A binder for this site on HypA, a hydrogenase expression/synthesis protein from Eubacteriales, faces a mixed chemical problem. The surface offers aromatic and aliphatic side chains that are best kept from water, acidic groups that are costly to bury, and a strand whose backbone can form hydrogen bonds only with a well-aligned partner. The nanobodies described here were never made or assayed, and their structures and binding outcomes are all predictions.

The target sequence was: MHEASIAAEILMIVFTNIKAYNLKRVTLVLIKVGTFNAIDKESLTFAFNALTKGTACEGATIDLVTIDGFELLVEKIEGE

The starting nanobody was: QWQLVESGGGLVQAGGSLRLSCTASGFSISTYVMGWYRQTAGNEREWVAAIDTDGGTGYADSVKGRFTISRDNAKNTVYLQMNSLKPEDTAVYYCAARPLYALRINEKSLYWGQGTPVTVSS

The two are predicted to dock like this:
């Protein structure tokens, strides 16, 4: 399934933005997900948590906003 | 650079059929999720249909059973077969493309064509 690949892509984008914004820790990643993509939040969260252990993103909340269509993007990153 | 060019729009009577085409240049659609949106004046674009790289399809409830999306990777083209057309299907139809796993922050995730108008008369 696609959730592990999607989680890896999200993490890559988050790390690029950590460097750009000089963040030490990420607390929230919000993604906008088209319904066509059939992304399961629990599966995505599991994959994301597994990939983020020992990183600045460990413990961050990943959340989804759904819309009809096939869009897939990181809408917001929050951190400190 | 790359483009998406729609064709096949026009005027058709209610109950009729129309076939839209979207041909890509500058990239291969084989690794892209492809789809169609439509827009009426003063409204946001509305999703119509999508097809993934493996041929899996999805449709908005308003068109399910009447519209069929397909892809021909050899021709770098996506089609929308529209049957049993209704006046409420009148819109500008846009082809859209998204790389399978490429995410973007604070930017639109879809690449768009210029649109092809469809008018369904009663």
């Amino acid at each position: 399934m696609h959730e592990a690949s999607i989680a890896a892509e999200i993490l890559m984008i988050v790390f690029t933005n950590i460097k750009a914004y000089n963040l030490k820790r990420v607390t929230l990643v919000l993604i906008k997900v088209g319904t066509f993509n059939a992304i399961d939040k629990e599966s995505l969260t599991f994959a994301f948590n597994a990939l983020t252990k020992g990183t600045a993103c460990e413990g961050a909340t990943i959340d989804l906003v759904t819309i009809d269509g096939f869009e897939l993007l990181v809408e917001k990153i929050e951190g400190e | 650079q790359w483009q998406l060019v729609e064709s096949g729009g026009g005027l058709v009577q209610a109950g009729g059929s129309l076939r839209l085409s979207c041909t890509a240049s500058g990239f291969s659609i084989s690794t892209y999720v492809m789809g169609w949106y439509r827009q009426t004046a003063g409204n946001e674009r509305e999703w119509v249909a999508a097809i993934d790289t493996d041929g899996g399809t999805g449709y908005a409830d308003s068109v399910k059973g009447r519209f069929t999306i397909s892809r021909d990777n050899a021709k770098n083209t996506v089609y929308l077969q529209m049957n049993s057309l209704k006046p409420e299907d009148t819109a500008v139809y846009y082809c859209a493309a998204r790389p399978l796993y490429a995410l973007r922050i604070n930017e639109k995730s879809l690449y768009w064509g210029q649109g092809t108008p469809v008018t369904v008369s009663s």

Numbering runs sequentially along each chain and follows no antibody scheme. In the starting model, binder residues V33, Y37, W47, A50, A96, R98 and L110 surrounded F70 in a target loop, and several also touched the target's helical F36. Further along CDR3, the binder followed the target strand L72 to I77 and reached the helix bearing E9, I10 and I13. Each trial mutated the reference, meaning the best design so far, and its mutations were kept only if the variant ranked higher.

Trial 1 combined D52G in CDR2 with L100V in CDR3 and ranked about level with the reference, so neither was kept. D52 had rested against target F36, which glycine only grazed, and valine lost the faint contact of L100 with target L72. Binder Y37 gained a hydrogen bond to target E71. Neither original side chain appeared essential.

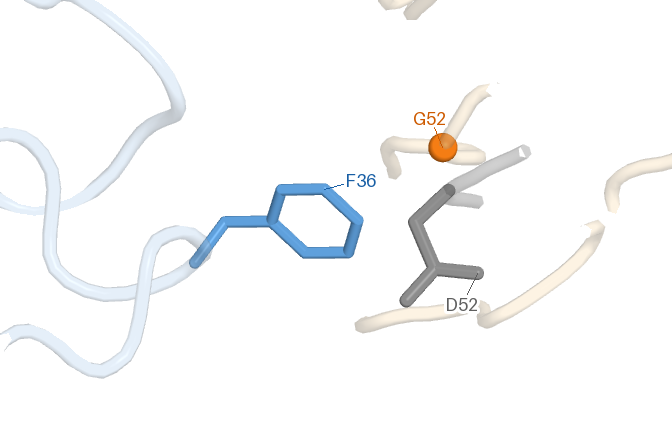
D52G beside target F36, with the old side chain in gray, the new one in orange and the target in blue. Only one of the repeated predictions is pictured each time, with dashes for its possible hydrogen bonds; the description keeps to bonds found in a majority of the models.

In trial 2, A50V with R98F ranked far lower, and no reliable binding arrangement emerged. A50 in CDR2 had touched target F36 and F70, while R98 in CDR3 had hydrogen-bonded to target N37 and the F70 backbone. Phenylalanine cannot supply those bonds, and valine may have crowded the target's rings.

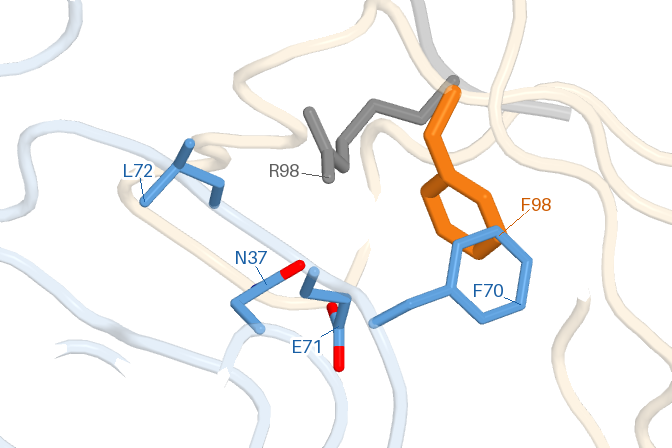
R98F laid onto the earlier design's pose, with target N37, F70, E71 and L72.

Trial 3, A50K with E107S, underperformed heavily in silico. The complex could not be modelled with confidence. Since E107 in CDR3 had only brushed target L73, the likelier cause was the long, charged lysine replacing a methyl group beside target F36 and F70.

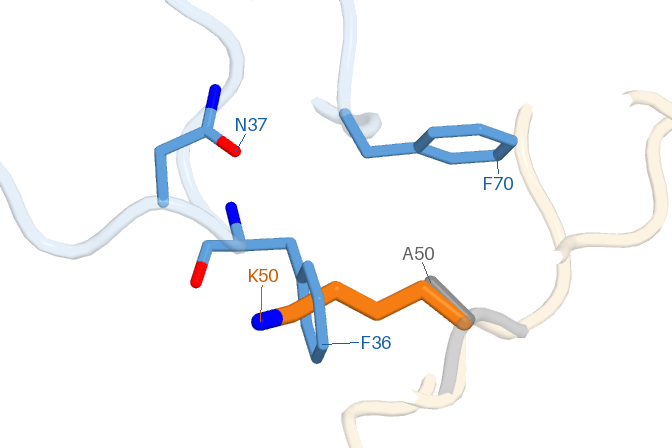
A50K superimposed on the earlier pose, near target F36, N37 and F70.

Trial 4 paired R98F with L110R and also ranked far lower, leaving the binder's placement uncertain. Both CDR3 residues had lain against target F70 and E71. The pair removed the hydrogen-bonding group of R98 and put a charge where leucine had covered an aromatic ring, and either change could have been costly.

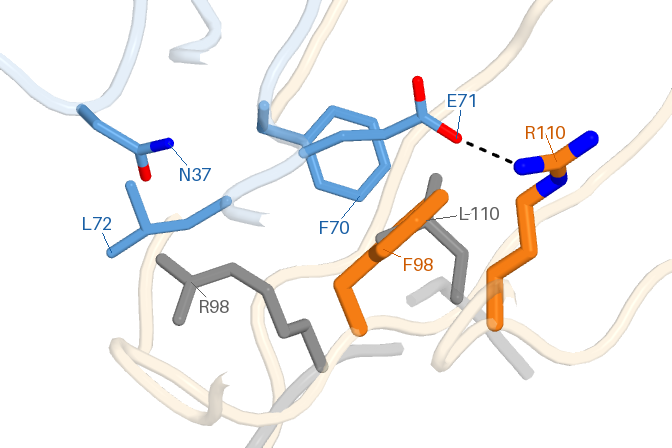
R98F and L110R with target N37, F70, E71 and L72.

A50Y and E107M, in trial 5, ranked far below the reference and gave no trustworthy pose. Tyrosine might seem a natural partner for target F36 and F70, but rings need room to stack. Valine, lysine and tyrosine all exceed alanine in size, suggesting a tight space at binder position 50, although each came with another mutation.

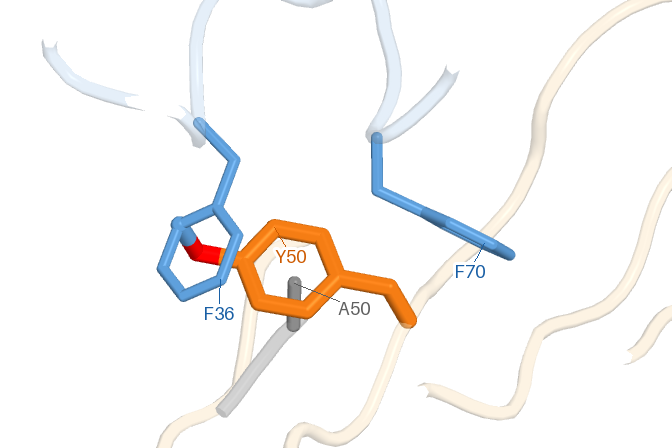
A50Y next to target F36 and F70.

Trial 6 introduced G35S in CDR1 and G56N in CDR2, and it underperformed by a wide margin in silico. The glycines had lightly touched target F70 and F36, respectively, and the variant had no dependable pose. Because G35 lay between binder V33 and Y37, even serine may have intruded on the space for target F70.

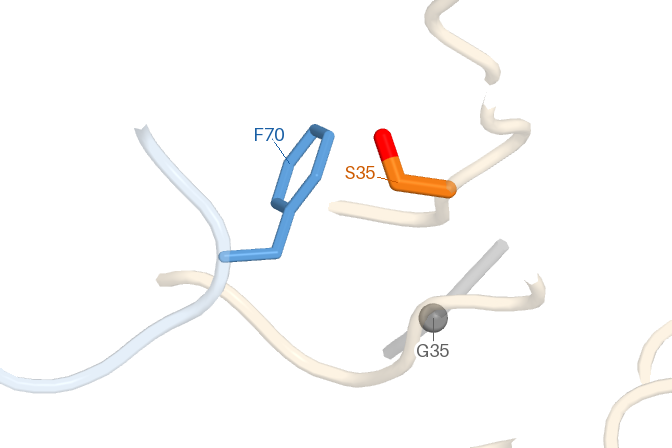
G35S and target F70.

Trial 7 made L103Q and R104A in CDR3, ranked higher and became the reference. L103 had contacted target E9, I10, I13, L72 and L73, while R104 had made a backbone hydrogen bond with target V74. Now the backbone of Q103 paired with those of target L72 and V74, the residue still touched L73, and A104 settled against target I13. The loop apparently exchanged some hydrophobic contact for better alignment with the strand, though neither mutation could be credited alone.

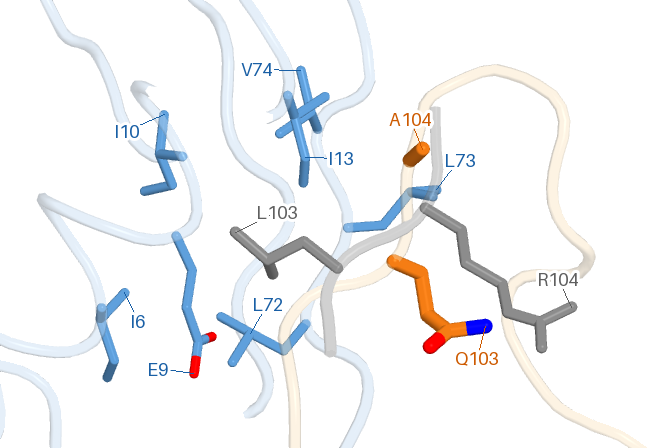
L103Q and R104A among target E9, I10, I13 and L72 to V74.

With D52F and L110F, trial 8 ranked far lower than this new reference. F52 still met target F36, and F110 still met target F70 and E71. Binder Y37 even gained a hydrogen bond to target E71, and binder I105 a contact with target E75. The contacts did not explain the drop.

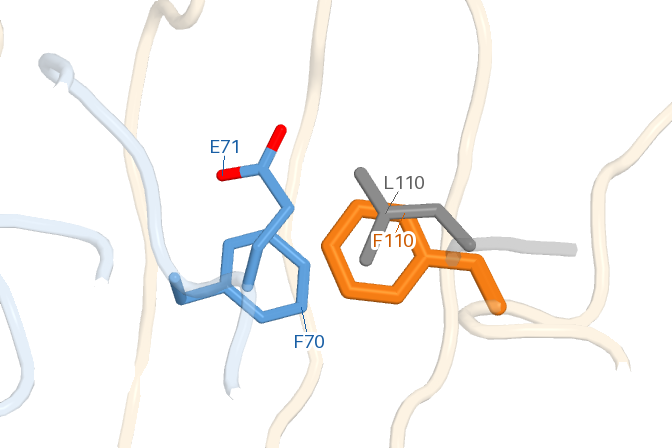
L110F alongside target F70 and E71.

Trial 9 tried A50Y with A97V and strongly underperformed in silico, yielding no convincing complex. A97 in CDR3 had been only marginally in contact with target F70. A second poor result for tyrosine, with a different partner, strengthened the inference that binder position 50 had little spare room.

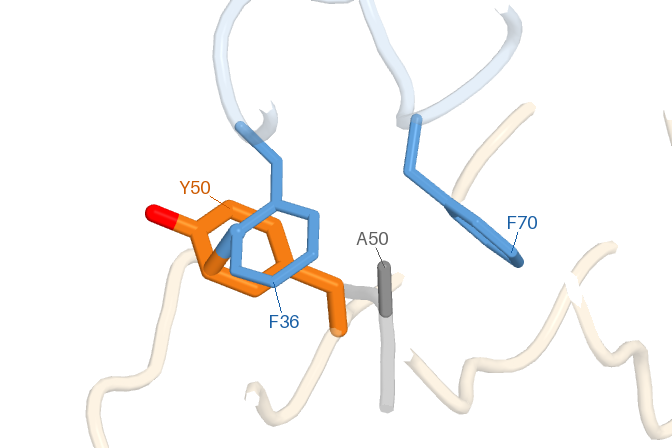
A50Y shown with the target's F36 and F70.

In trial 10, G56R and Y101R outperformed the reference in silico, and both were carried forward. Where glycine had hardly reached target F36, R56 lay against it and hydrogen-bonded to its backbone. Arginine suits such a spot because its hydrocarbon stem can cover a ring while its tip donates to a carbonyl. In CDR3, Y101 had skimmed target E9, and R101 only skimmed target E9 and L72. The contacts pointed to R56, but attraction between R101 and the acidic E9 may have contributed.

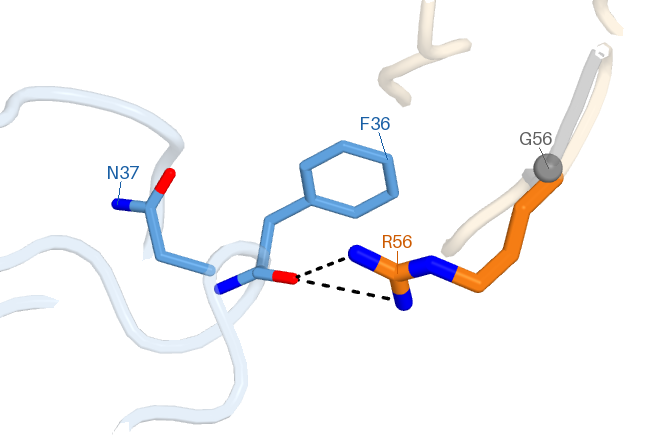
G56R with target F36 and N37.

Trial 11, G35M with R56I, ranked far lower, and the binder could not be placed reliably. Isoleucine had no side-chain donor to replace the bond from R56 to the backbone of target F36. Methionine also added considerable bulk near target F70, so there were two plausible causes.

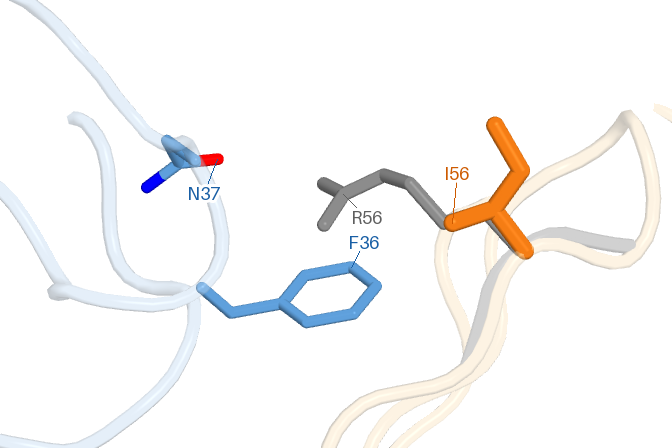
R56I overlaid on the earlier pose, beside target F36 and N37.

G35R and A97V followed in trial 12 and underperformed severely in silico, again without a credible pose. Both original residues had been small and just within reach of target F70. Serine, methionine and arginine at binder position 35 had now all accompanied large losses, consistent with a need for glycine there.

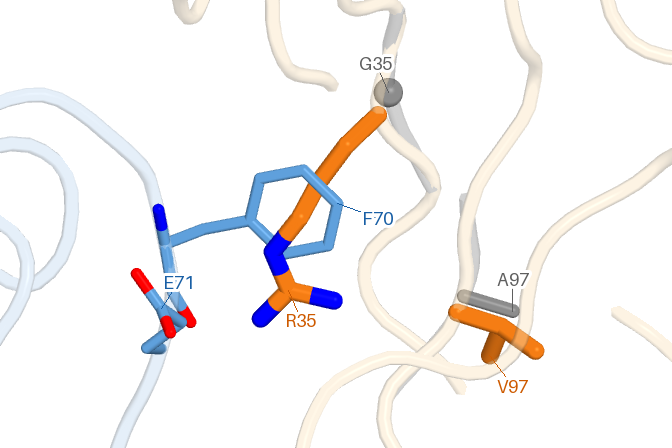
G35R and A97V placed on the earlier pose, with target F70 and E71.

Trial 13 brought A104L and I105W into CDR3 and ranked far below the reference. L104 kept the contact with target I13 and added N17. W105 gave up isoleucine's packing against target V74 and I77 for a backbone bond with V74 and contact with E75, while binder Q103 came away from target L73. The larger side chains may have disturbed the loop's fit along the strand.

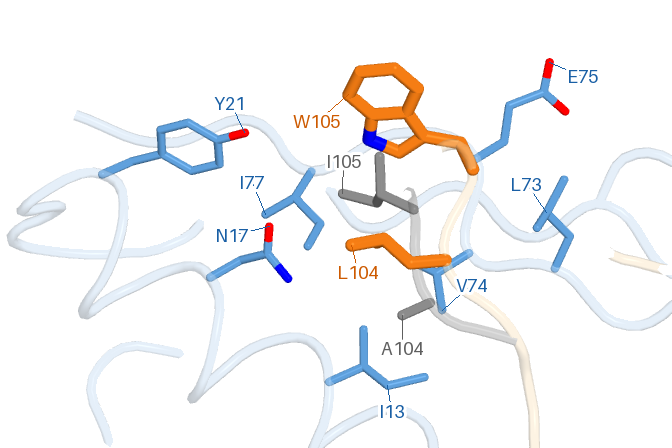
I105W and A104L amid target I13, N17, L73, V74, E75 and I77.

Trial 14 joined A102R to A104L and likewise ranked far lower. A102 had touched target L72 and bonded through its backbone to target E9; R102 instead leaned on target I13, and L104 held no stable contact. Although binder I105 reached target N17, Q103 lost its backbone bonds to target L72 and V74 and its contact with L73. This loss of strand pairing was the likely cost.

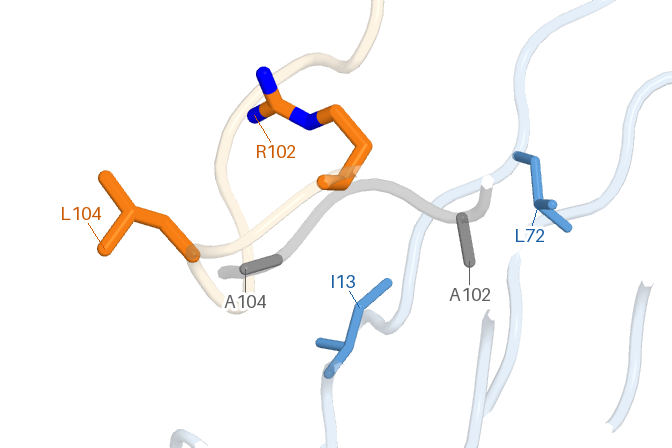
A102R and A104L near target I13 and L72, with the old binder laid onto the new pose.

A102I with K108P, in trial 15, outperformed the reference in silico and replaced it. I102 preserved the backbone bond to target E9 and extended alanine's packing from target L72 to E9, I10, I31, L73 and V74. Its branched hydrocarbon appeared to fill a largely nonpolar groove between helix and strands. Neither K108 nor P108 made lasting contact with the target, though proline may have helped by stiffening CDR3.

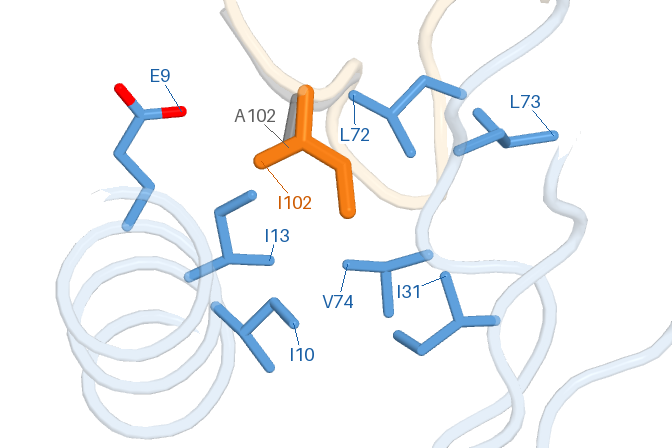
A102I with target E9, I10, I13, I31 and L72 to V74.

Trial 16, Q103R with A104R, ranked lower. R103 kept the backbone pairing with target L72 and V74, and R104 still touched target I13. Elsewhere, binder S109 gained contact with target L73, but binder I102 lost target I31 and binder I105 lost target K76. Strand pairing evidently did not require glutamine, yet the long, charged side chains may have eased I102 outward.

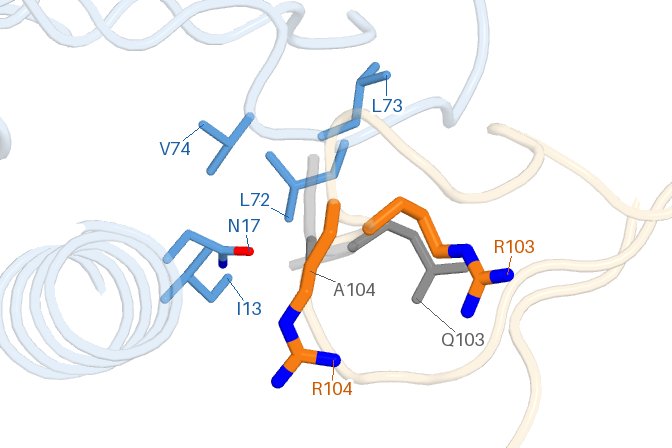
Q103R and A104R beside target I13, N17 and L72 to V74.

Trial 17 restored two starting residues through R101Y and I102A, and it underperformed in silico. Y101 made fuller contact with target E9 than arginine had. A102 retained the backbone bond to E9, but its packing shrank to target L72. With P108 still present, this supported a role for the isoleucine side chain, without separating it from the change at 101.

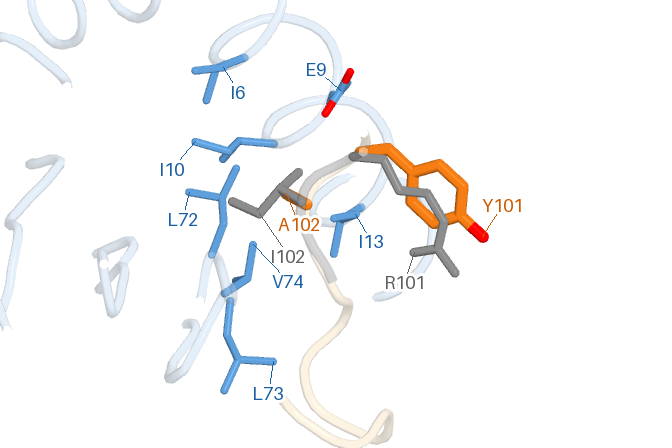
I102A and R101Y with target I6, E9, I10, I13 and L72 to V74.

In trial 18, R56Y and I102R ranked far lower. Y56 stayed against target F36 but lost the hydrogen bond. R102 only grazed target I13, L72 and L73, and binder Q103 again lost its strand pairing, despite new contacts from binder I105 and S109. Both variants with arginine at 102 had lost this pairing, suggesting that the groove accommodated a long, charged residue poorly.

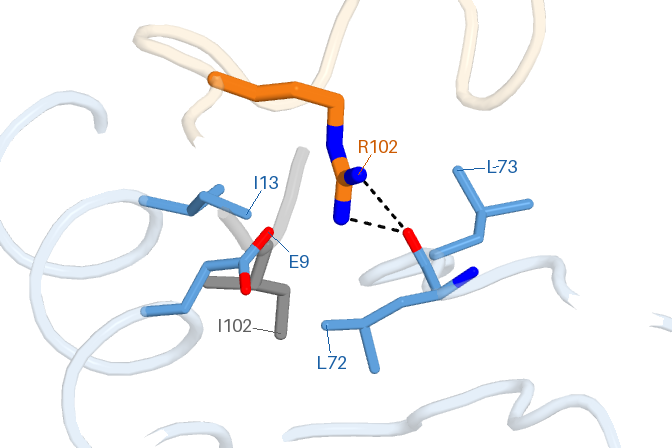
I102R near target E9, I13, L72 and L73, with the old binder superimposed on the new pose.

Trial 19 combined D52L with S109D and ranked below the reference. S109 in CDR3 had hydrogen-bonded to target E71; D109 instead formed a salt bridge with target K32 and touched L73, while binder Y37 gained a bond to E71. L52 maintained contact with target F36, but binder R56 lost both its packing and its hydrogen bond there. The new interactions apparently did not repay those losses.

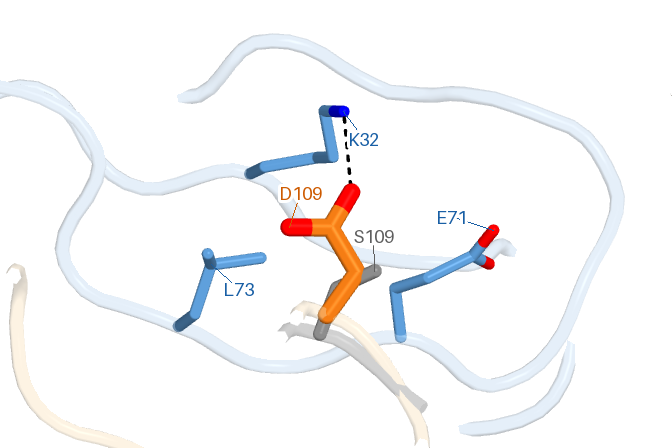
S109D with target K32, E71 and L73.

The best design overall came from trial 15. It carried G56R, Y101R, A102I, L103Q, R104A and K108P, ranked far higher than the start, and had a confidently predicted interface.

Its sequence was: QWQLVESGGGLVQAGGSLRLSCTASGFSISTYVMGWYRQTAGNEREWVAAIDTDGRTGYADSVKGRFTISRDNAKNTVYLQMNSLKPEDTAVYYCAARPLRIQAINEPSLYWGQGTPVTVSS

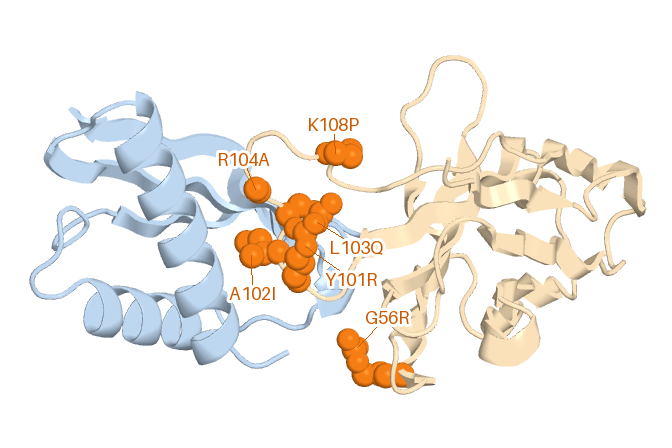
The whole final complex, with the target in pale blue, the binder in pale orange and side chains that differ from the start as orange spheres.

The predictions favored a close enclosure of target F70 and F36, built from binder V33, Y37, W47, A50, A96 and L110, with arginines at 56 and 98 supplying both packing and hydrogen bonds. Along the target strand, they favored a branched hydrophobic residue at binder position 102, glutamine at 103 with its backbone paired to target L72 and V74, and a small residue at 104 against target I13.

Because mutations came in pairs, these individual preferences remained inferences. The predictions argued against enlarging binder G35 or A50, replacing R98 with phenylalanine, putting arginine at 102, or adding bulk at 104, 105 or 110. Extra contacts tended to be rewarded only when the existing fit around the target's phenylalanines and along its strand was preserved.